Nanobody variants against a gammaproteobacterial hydrolase

Target, a hydrolase from Gammaproteobacteria: MNDSIEHIGTTRLLRIAPQGPALDANGLRDLVGDALGHQAEWIAIPVQRLSPDFFELRSGMAGQWLQMLVNYRLRFAVLGDVSGYRAQSESLDAWITECNRGRDGCFVADWDALQTRLSASAS

Starting nanobody binder, numbered sequentially along its chain: EVQLVESGGGLVKPGGSLRLSCAASGFTISTDLMAWFRQAPGKEREFVSAITPVGITLYARSVKGRFTISRDNAKNSLYLQMNSLRAEDTAVYYCAARLGPRHRPGRPFLFYWGQGTLVTVSS

Co-folded model of the target and the binder:
């Protein structure tokens, strides 16, 4: 399965394929350009495509990427089970909770959960 | 009325350089996401480069290190310096602006486009 452009209502999303190597900082930066090129508003990434360093807050990877997304008026969704990461780090658990309360991105179980979330937010 | 007018295209030999200009009117470029896209015959329009209001730049991999995006806020103009040009850079180049909610409420991911300027790289 390749990366695809998807729609949830009027929202245009770049959906990243689950197959492929873990994305490092340069790979995450490239997704921003890809999203802009497809005029997408969201980047949806399966958790298996993220390197473990993304979930290590001290690495700065997640923070720098989120700042880039904000600067380019993009949002993210991470698709999949992050419970292992949350259980091992109180700071990461809190950060994921705050992301899910905010508007800049979310961590959801799968694509169907993302569809439900974005459909509810449109009203 | 939002207008974007590109200029500076032309015929150049491989290895040569060109500087594209984009004069913007109807909005202030310093407050919005500005970008360059290009479209070669028979291909989809693709992302080339972007610059944020705070000056953060992004480049497609195919042009990184060869192209430089910049802007002159006093002249309300966007530029693309293209060096080490290759035949595959032949395309119509478009200036684009992704304006904030003030100009396009509810659809901030959509670009306003210029008419384009042709760049031909050929022996």
């Amino acid at each position: 399965m390749n990366d695809s452009i998807e729609h949830i209502g009027t929202t245009r999303l770049l959906r990243i394929a689950p197959q492929g190597p873990a994305l490092d900082a340069n790979g995450l930066r490239d997704l921003v350009g890809d999203a802009l090129g497809h005029q997408a508003e969201w980047i949806a990434i399966p958790v298996q495509r993220l390197s473990p360093d993304f979930f290590e807050l001290r690495s700065g990877m997640a923070g720098q990427w989120l700042q880039m997304l904000v600067n380019y008026r993009l949002r993210f969704a991470v698709l999949g089970d992050v419970s292992g990461y949350r259980a091992q780090s109180e700071s990461l658990d809190a950060w994921i909770t705050e992301c899910n309360r905010g508007r800049d991105g979310c961590f959801v179980a799968d694509w169907d959960a993302l569809q439900t979330r974005l459909s509810a937010s449109a009203s | 009325e939002v207008q974007l007018v590109e200029s500076g295209g032309g015929l150049v030999k491989p290895g040569g350089s060109l500087r594209l200009s984009c004069a913007a009117s109807g909005f202030t470029i310093s407050t919005d996401l500005m970008a360059w896209f290009r479209q070669a015959p028979g291909k989809e329009r693709e992302f080339v480069s972007a610059i944020t209001p705070v000056g953060i730049t992004l480049y497609a991999r195919s042009v990184k290190g060869r192209f430089t995006i910049s802007r002159d806020n006093a002249k309300n103009s966007l530029y693309l310096q293209m060096n080490s040009l290759r035949a595959e850079d032949t395309a119509v180049y478009y200036c684009a602006a992704r304006l904030g909610p003030r100009h396009r409420p509810g659809r901030p991911f959509l670009f306003y486009w210029g008419q384009g300027t042709l760049v031909t790289v050929s022996s």

Every structure and outcome here is a computed prediction, and none comes from an experiment.

Q: Is the predicted effect of the binder mutation R98M on affinity positive, negative, or null?

A: Strongly negative. In the starting design, R98 in the CDR3 loop hydrogen bonds to the backbone of target Y72 and R73. Methionine's side chain cannot donate such bonds, which may be why no reliable binding pose emerges.

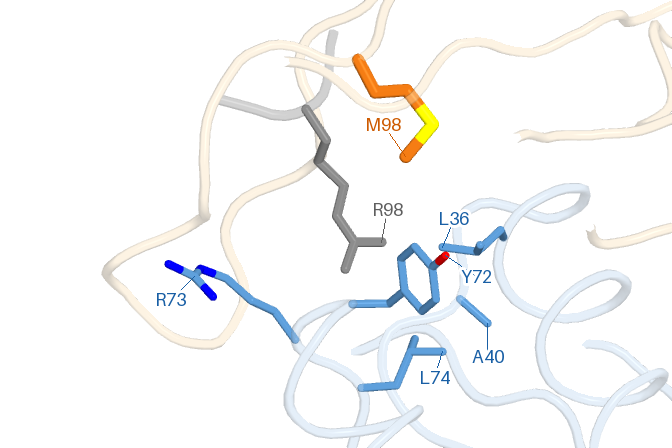
R98M near target Y72 and R73, with the old side chain gray, the new one orange and target residues blue. Throughout, dashed lines are the polar contacts of just the one model drawn; the discussion ignores those that don't recur across predictions.

Q: Is I56E likely to hurt the interaction with the target?

A: No, it should help, and it gives the best design so far. In CDR2, I56 rests against target N71 and bonds through its backbone to target Y72. Glutamate instead hydrogen bonds to N71, suggesting that a polar partner suits this amide.

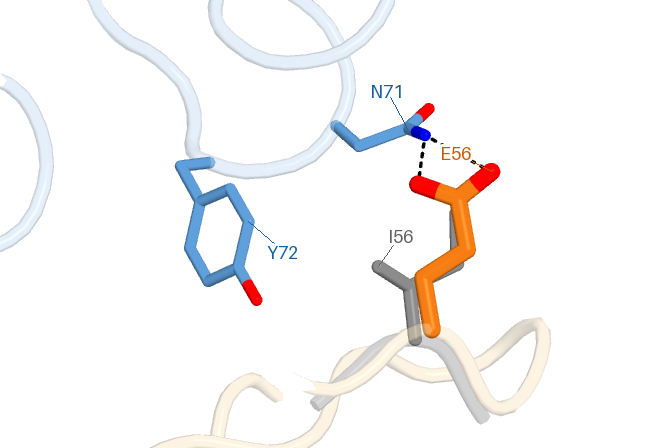
I56E beside target N71 and Y72.

Q: How does the L58S variant stack up against the best design so far on predicted binding?

A: Far behind it. L58 in CDR2 lies against target R29, V32 and Y72. Small, polar serine probably leaves that surface uncovered, and the binder can no longer be placed with confidence.

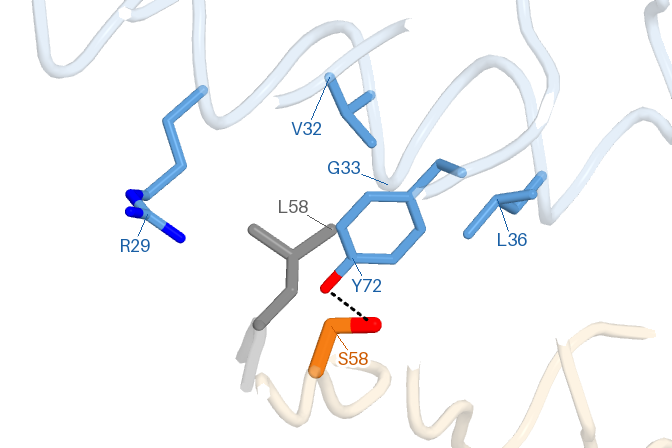
L58S among target R29, V32 and Y72.

Q: Is L58I expected to compromise recognition of the target?

A: Yes, severely, with no convincing complex. Isoleucine is as large and greasy as leucine but branches nearer the backbone. The fit against target R29, V32 and Y72 therefore seems to depend on shape too.

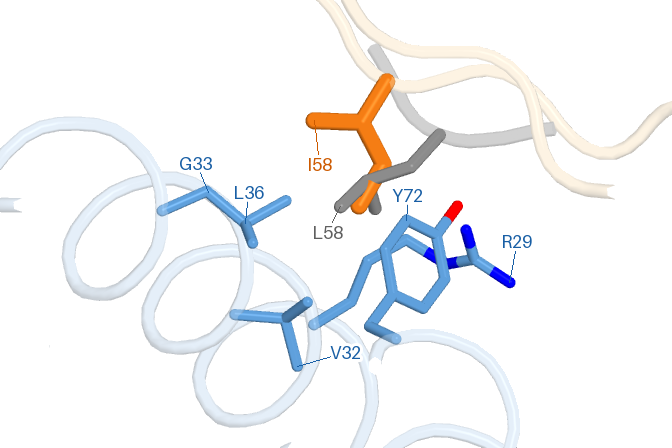
L58I among target R29, V32 and Y72.

Q: Would you estimate that E56F improves, impairs, or maintains binding?

A: It likely impairs it greatly. Phenylalanine cannot reproduce glutamate's hydrogen bond to target N71, and the pose becomes uncertain. Since nonpolar isoleucine is tolerated here, the ring's bulk may also be to blame.

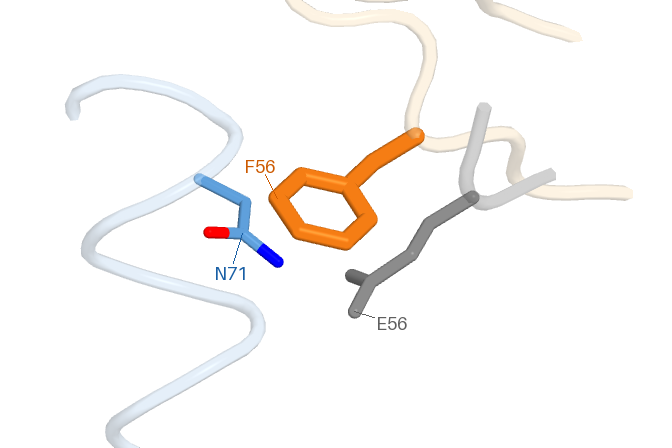
E56F next to target N71.

Q: Briefly: A50R and predicted binding?

A: It impairs it badly. A50 in CDR2 only grazes target L36 and Y72. Long, charged arginine probably finds no room beside these largely nonpolar residues, though there is no trustworthy pose to confirm a clash.

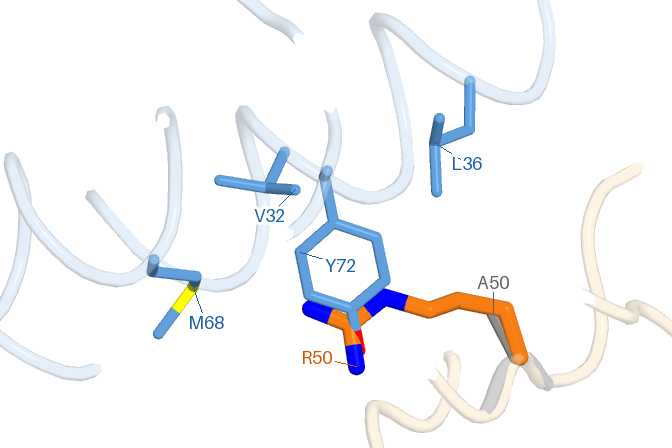
A50R laid onto the earlier design's pose, with target V32, L36, M68 and Y72.

Q: Is the computed effect of E56R on affinity positive, negative, or null?

A: Sharply negative, and the binder's placement is unresolved. The glutamate that bonds to target N71 gives way to a longer side chain of opposite charge. Arginine can also form hydrogen bonds, so its size or charge is the likelier problem.

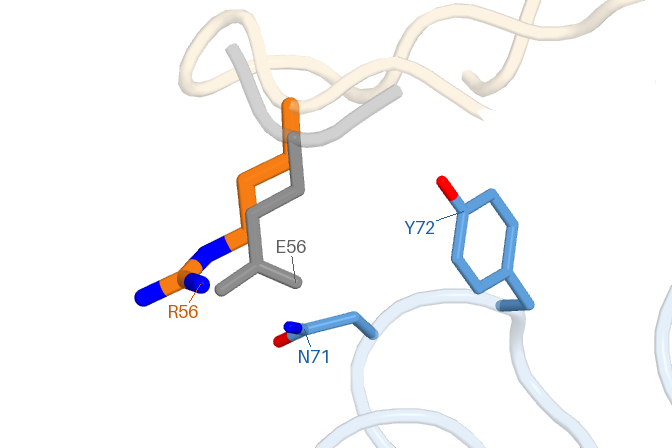
E56R beside target N71 and Y72.

Q: Could you say whether L99I is likely to hurt the interaction?

A: Yes, it likely does. Either side chain at this CDR3 position only brushes target R73, but contacts shift elsewhere. Binder R98 loses its bond to the backbone of target Y72, while binder L110 loses its packing and F111 its backbone bond with target Q39. These losses apparently outweigh the gains, which include a salt bridge from binder D32 to target R73.

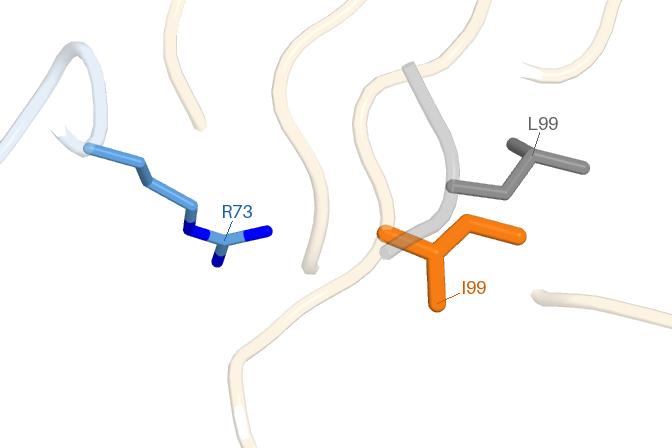
L99I next to target R73.

Q: How does R98Y compare with the best design so far on modelled binding?

A: It falls far behind, with no dependable pose. The mutation removes the arginine that bonds to the backbone of target Y72. Tyrosine has a hydroxyl to offer, but its rigid ring probably cannot match arginine's flexible reach.

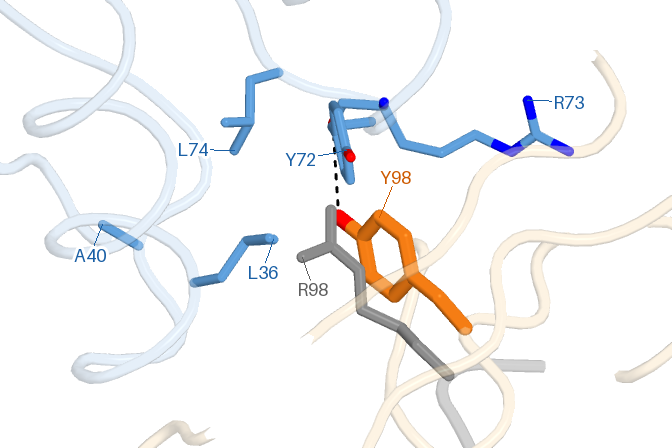
R98Y near target Y72, R73 and L74.

Q: Is T52S predicted to compromise recognition of the target?

A: No, recognition improves, and T52S joins I56E in the best design so far. Like threonine, serine at this CDR2 position sits against target N71 and Y72. Nearby, binder A50 gains packing and E56 a backbone bond with target Y72, and binder V54 meets target N71, although binder L110 slips from target Q39. Dropping a methyl group may let CDR2 settle closer.

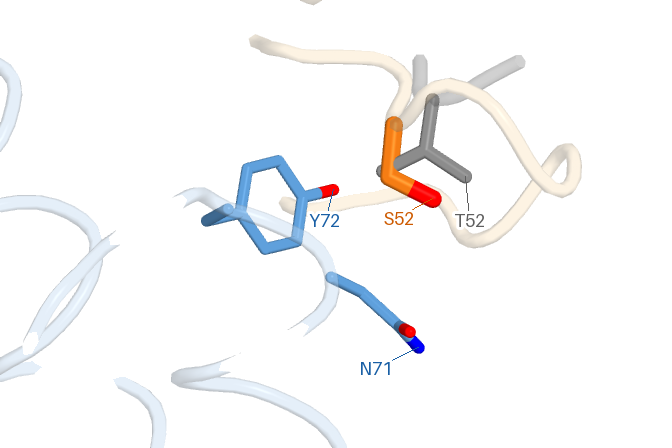
T52S beside target N71 and Y72.

Q: Would you expect L58F to improve, impair, or maintain binding?

A: It likely impairs it severely. Leucine fits against target R29, V32 and Y72, whereas phenylalanine yields no credible complex. The ring stays hydrophobic but is probably too broad for the space.

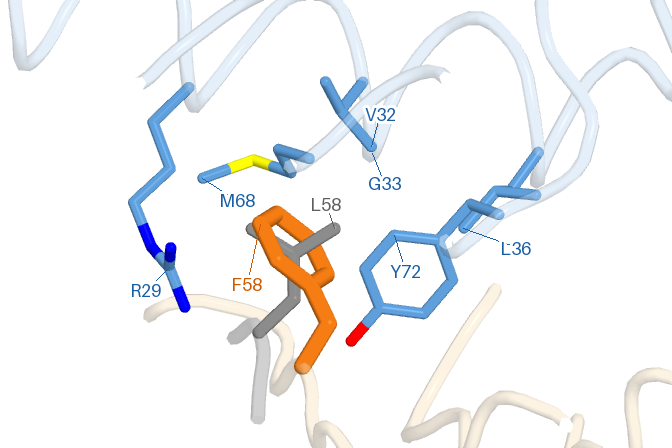
L58F among target R29, V32, M68 and Y72.

Q: In short: L58Y and predicted binding?

A: It impairs it greatly. Leucine's packing against target R29, V32 and Y72 again gives way to an uncertain pose. Adding a hydroxyl apparently does nothing to rescue an aromatic ring here.

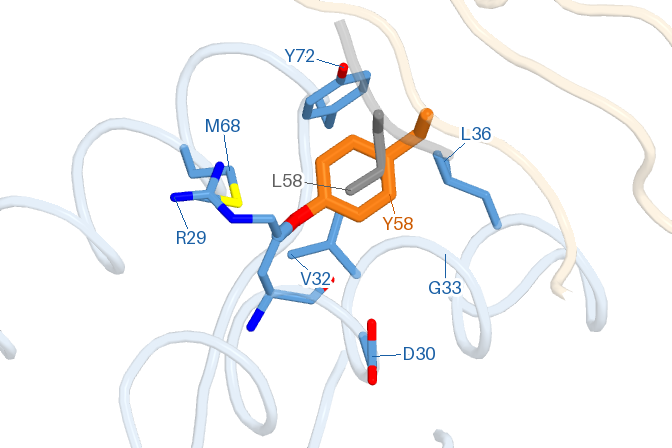
L58Y among target R29, D30, V32 and Y72.

Q: Is the modelled effect of A50I on affinity positive, negative, or null?

A: Strongly negative. Binder A50 now nestles against target Y72 and bonds to it through its own backbone. Isoleucine, like arginine, leaves no reliable pose, which points to size as the shared difficulty.

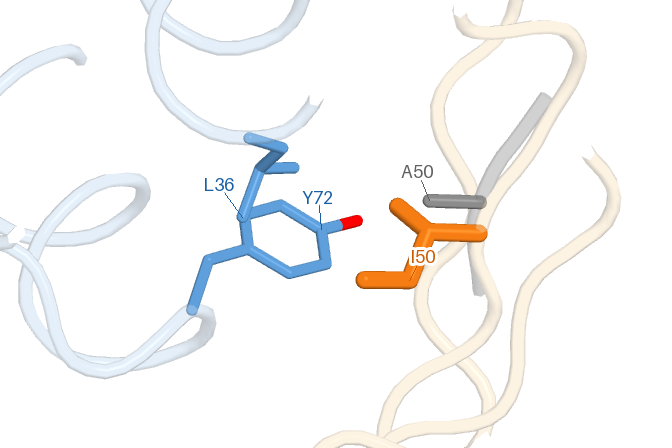
A50I beside target L36 and Y72.

Q: Is L110F likely to hurt the interaction with the target?

A: No, it should help, and it is carried forward with I56E/T52S. L110 in CDR3 hardly reaches target Q39, while F110 presses against target L36 and Q39 and bonds to Q39 through its backbone. The larger ring seems to fill spare space. Elsewhere, binder F47, T57 and L58 gain contacts along the target's R29 to G37 helix, while binder R98 loses bonds to the backbone of target A40 and R73, and binder F109 leaves target R12.

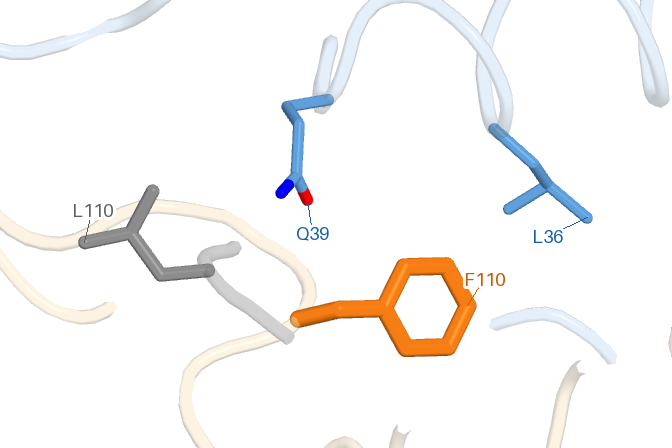
L110F beside target L36 and Q39.

Q: How does the F110H variant stack up against the best design so far on predicted binding?

A: Far behind it. Histidine keeps no steady contact where phenylalanine engages target L36 and Q39, perhaps because its ring is smaller and more polar. Binder A50, G100 and H103 also lose hydrogen bonds to the target, and new contacts from binder R98 and F111 do not appear to compensate.

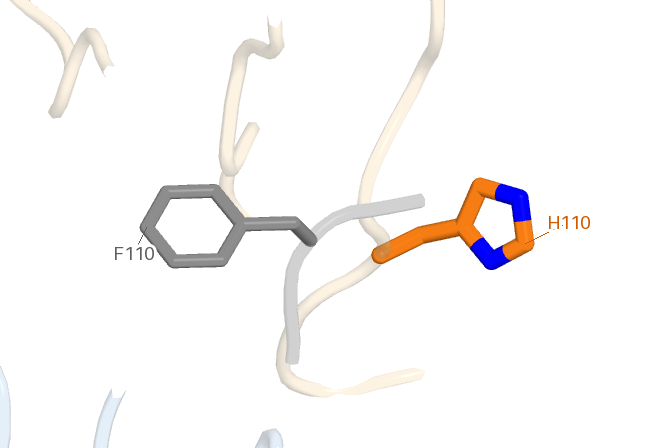
F110H with the old binder laid onto the new pose and no target residue close enough to draw.

The best design overall, predicted to be far better than the start, carries T52S/I56E/L110F: EVQLVESGGGLVKPGGSLRLSCAASGFTISTDLMAWFRQAPGKEREFVSAISPVGETLYARSVKGRFTISRDNAKNSLYLQMNSLRAEDTAVYYCAARLGPRHRPGRPFFFYWGQGTLVTVSS

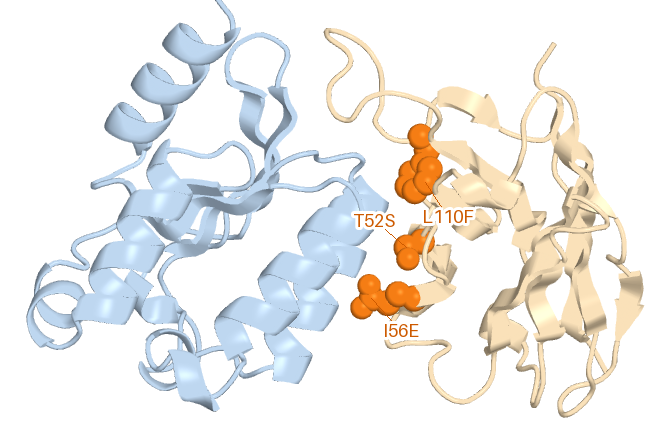
The final complex, with the target pale blue, the binder pale orange and the T52S/I56E/L110F side chains as orange spheres.

The predictions favor a binder whose CDR2 fits closely against the target helices bearing R29, V32, N71 and Y72. That means small residues at binder positions 50 and 52, alanine and serine, and specifically leucine at 58. Position 56 does best with glutamate, which in the final model hydrogen bonds to target N71 and forms a salt bridge with target R29. In the framework, binder F37 and F47 add packing, and binder R61 pairs with target D30 and D34, though these positions are untested.

In CDR3, the predictions favor phenylalanine at 110, covering target L36 and Q39 alongside binder F109, and leucine at 99. They also favor keeping arginine at 98, although the final contacts do not explain its importance. The changes to avoid are added bulk at 50, phenylalanine or arginine at 56, a smaller, beta-branched or aromatic residue at 58, methionine or tyrosine at 98, isoleucine at 99 and histidine at 110.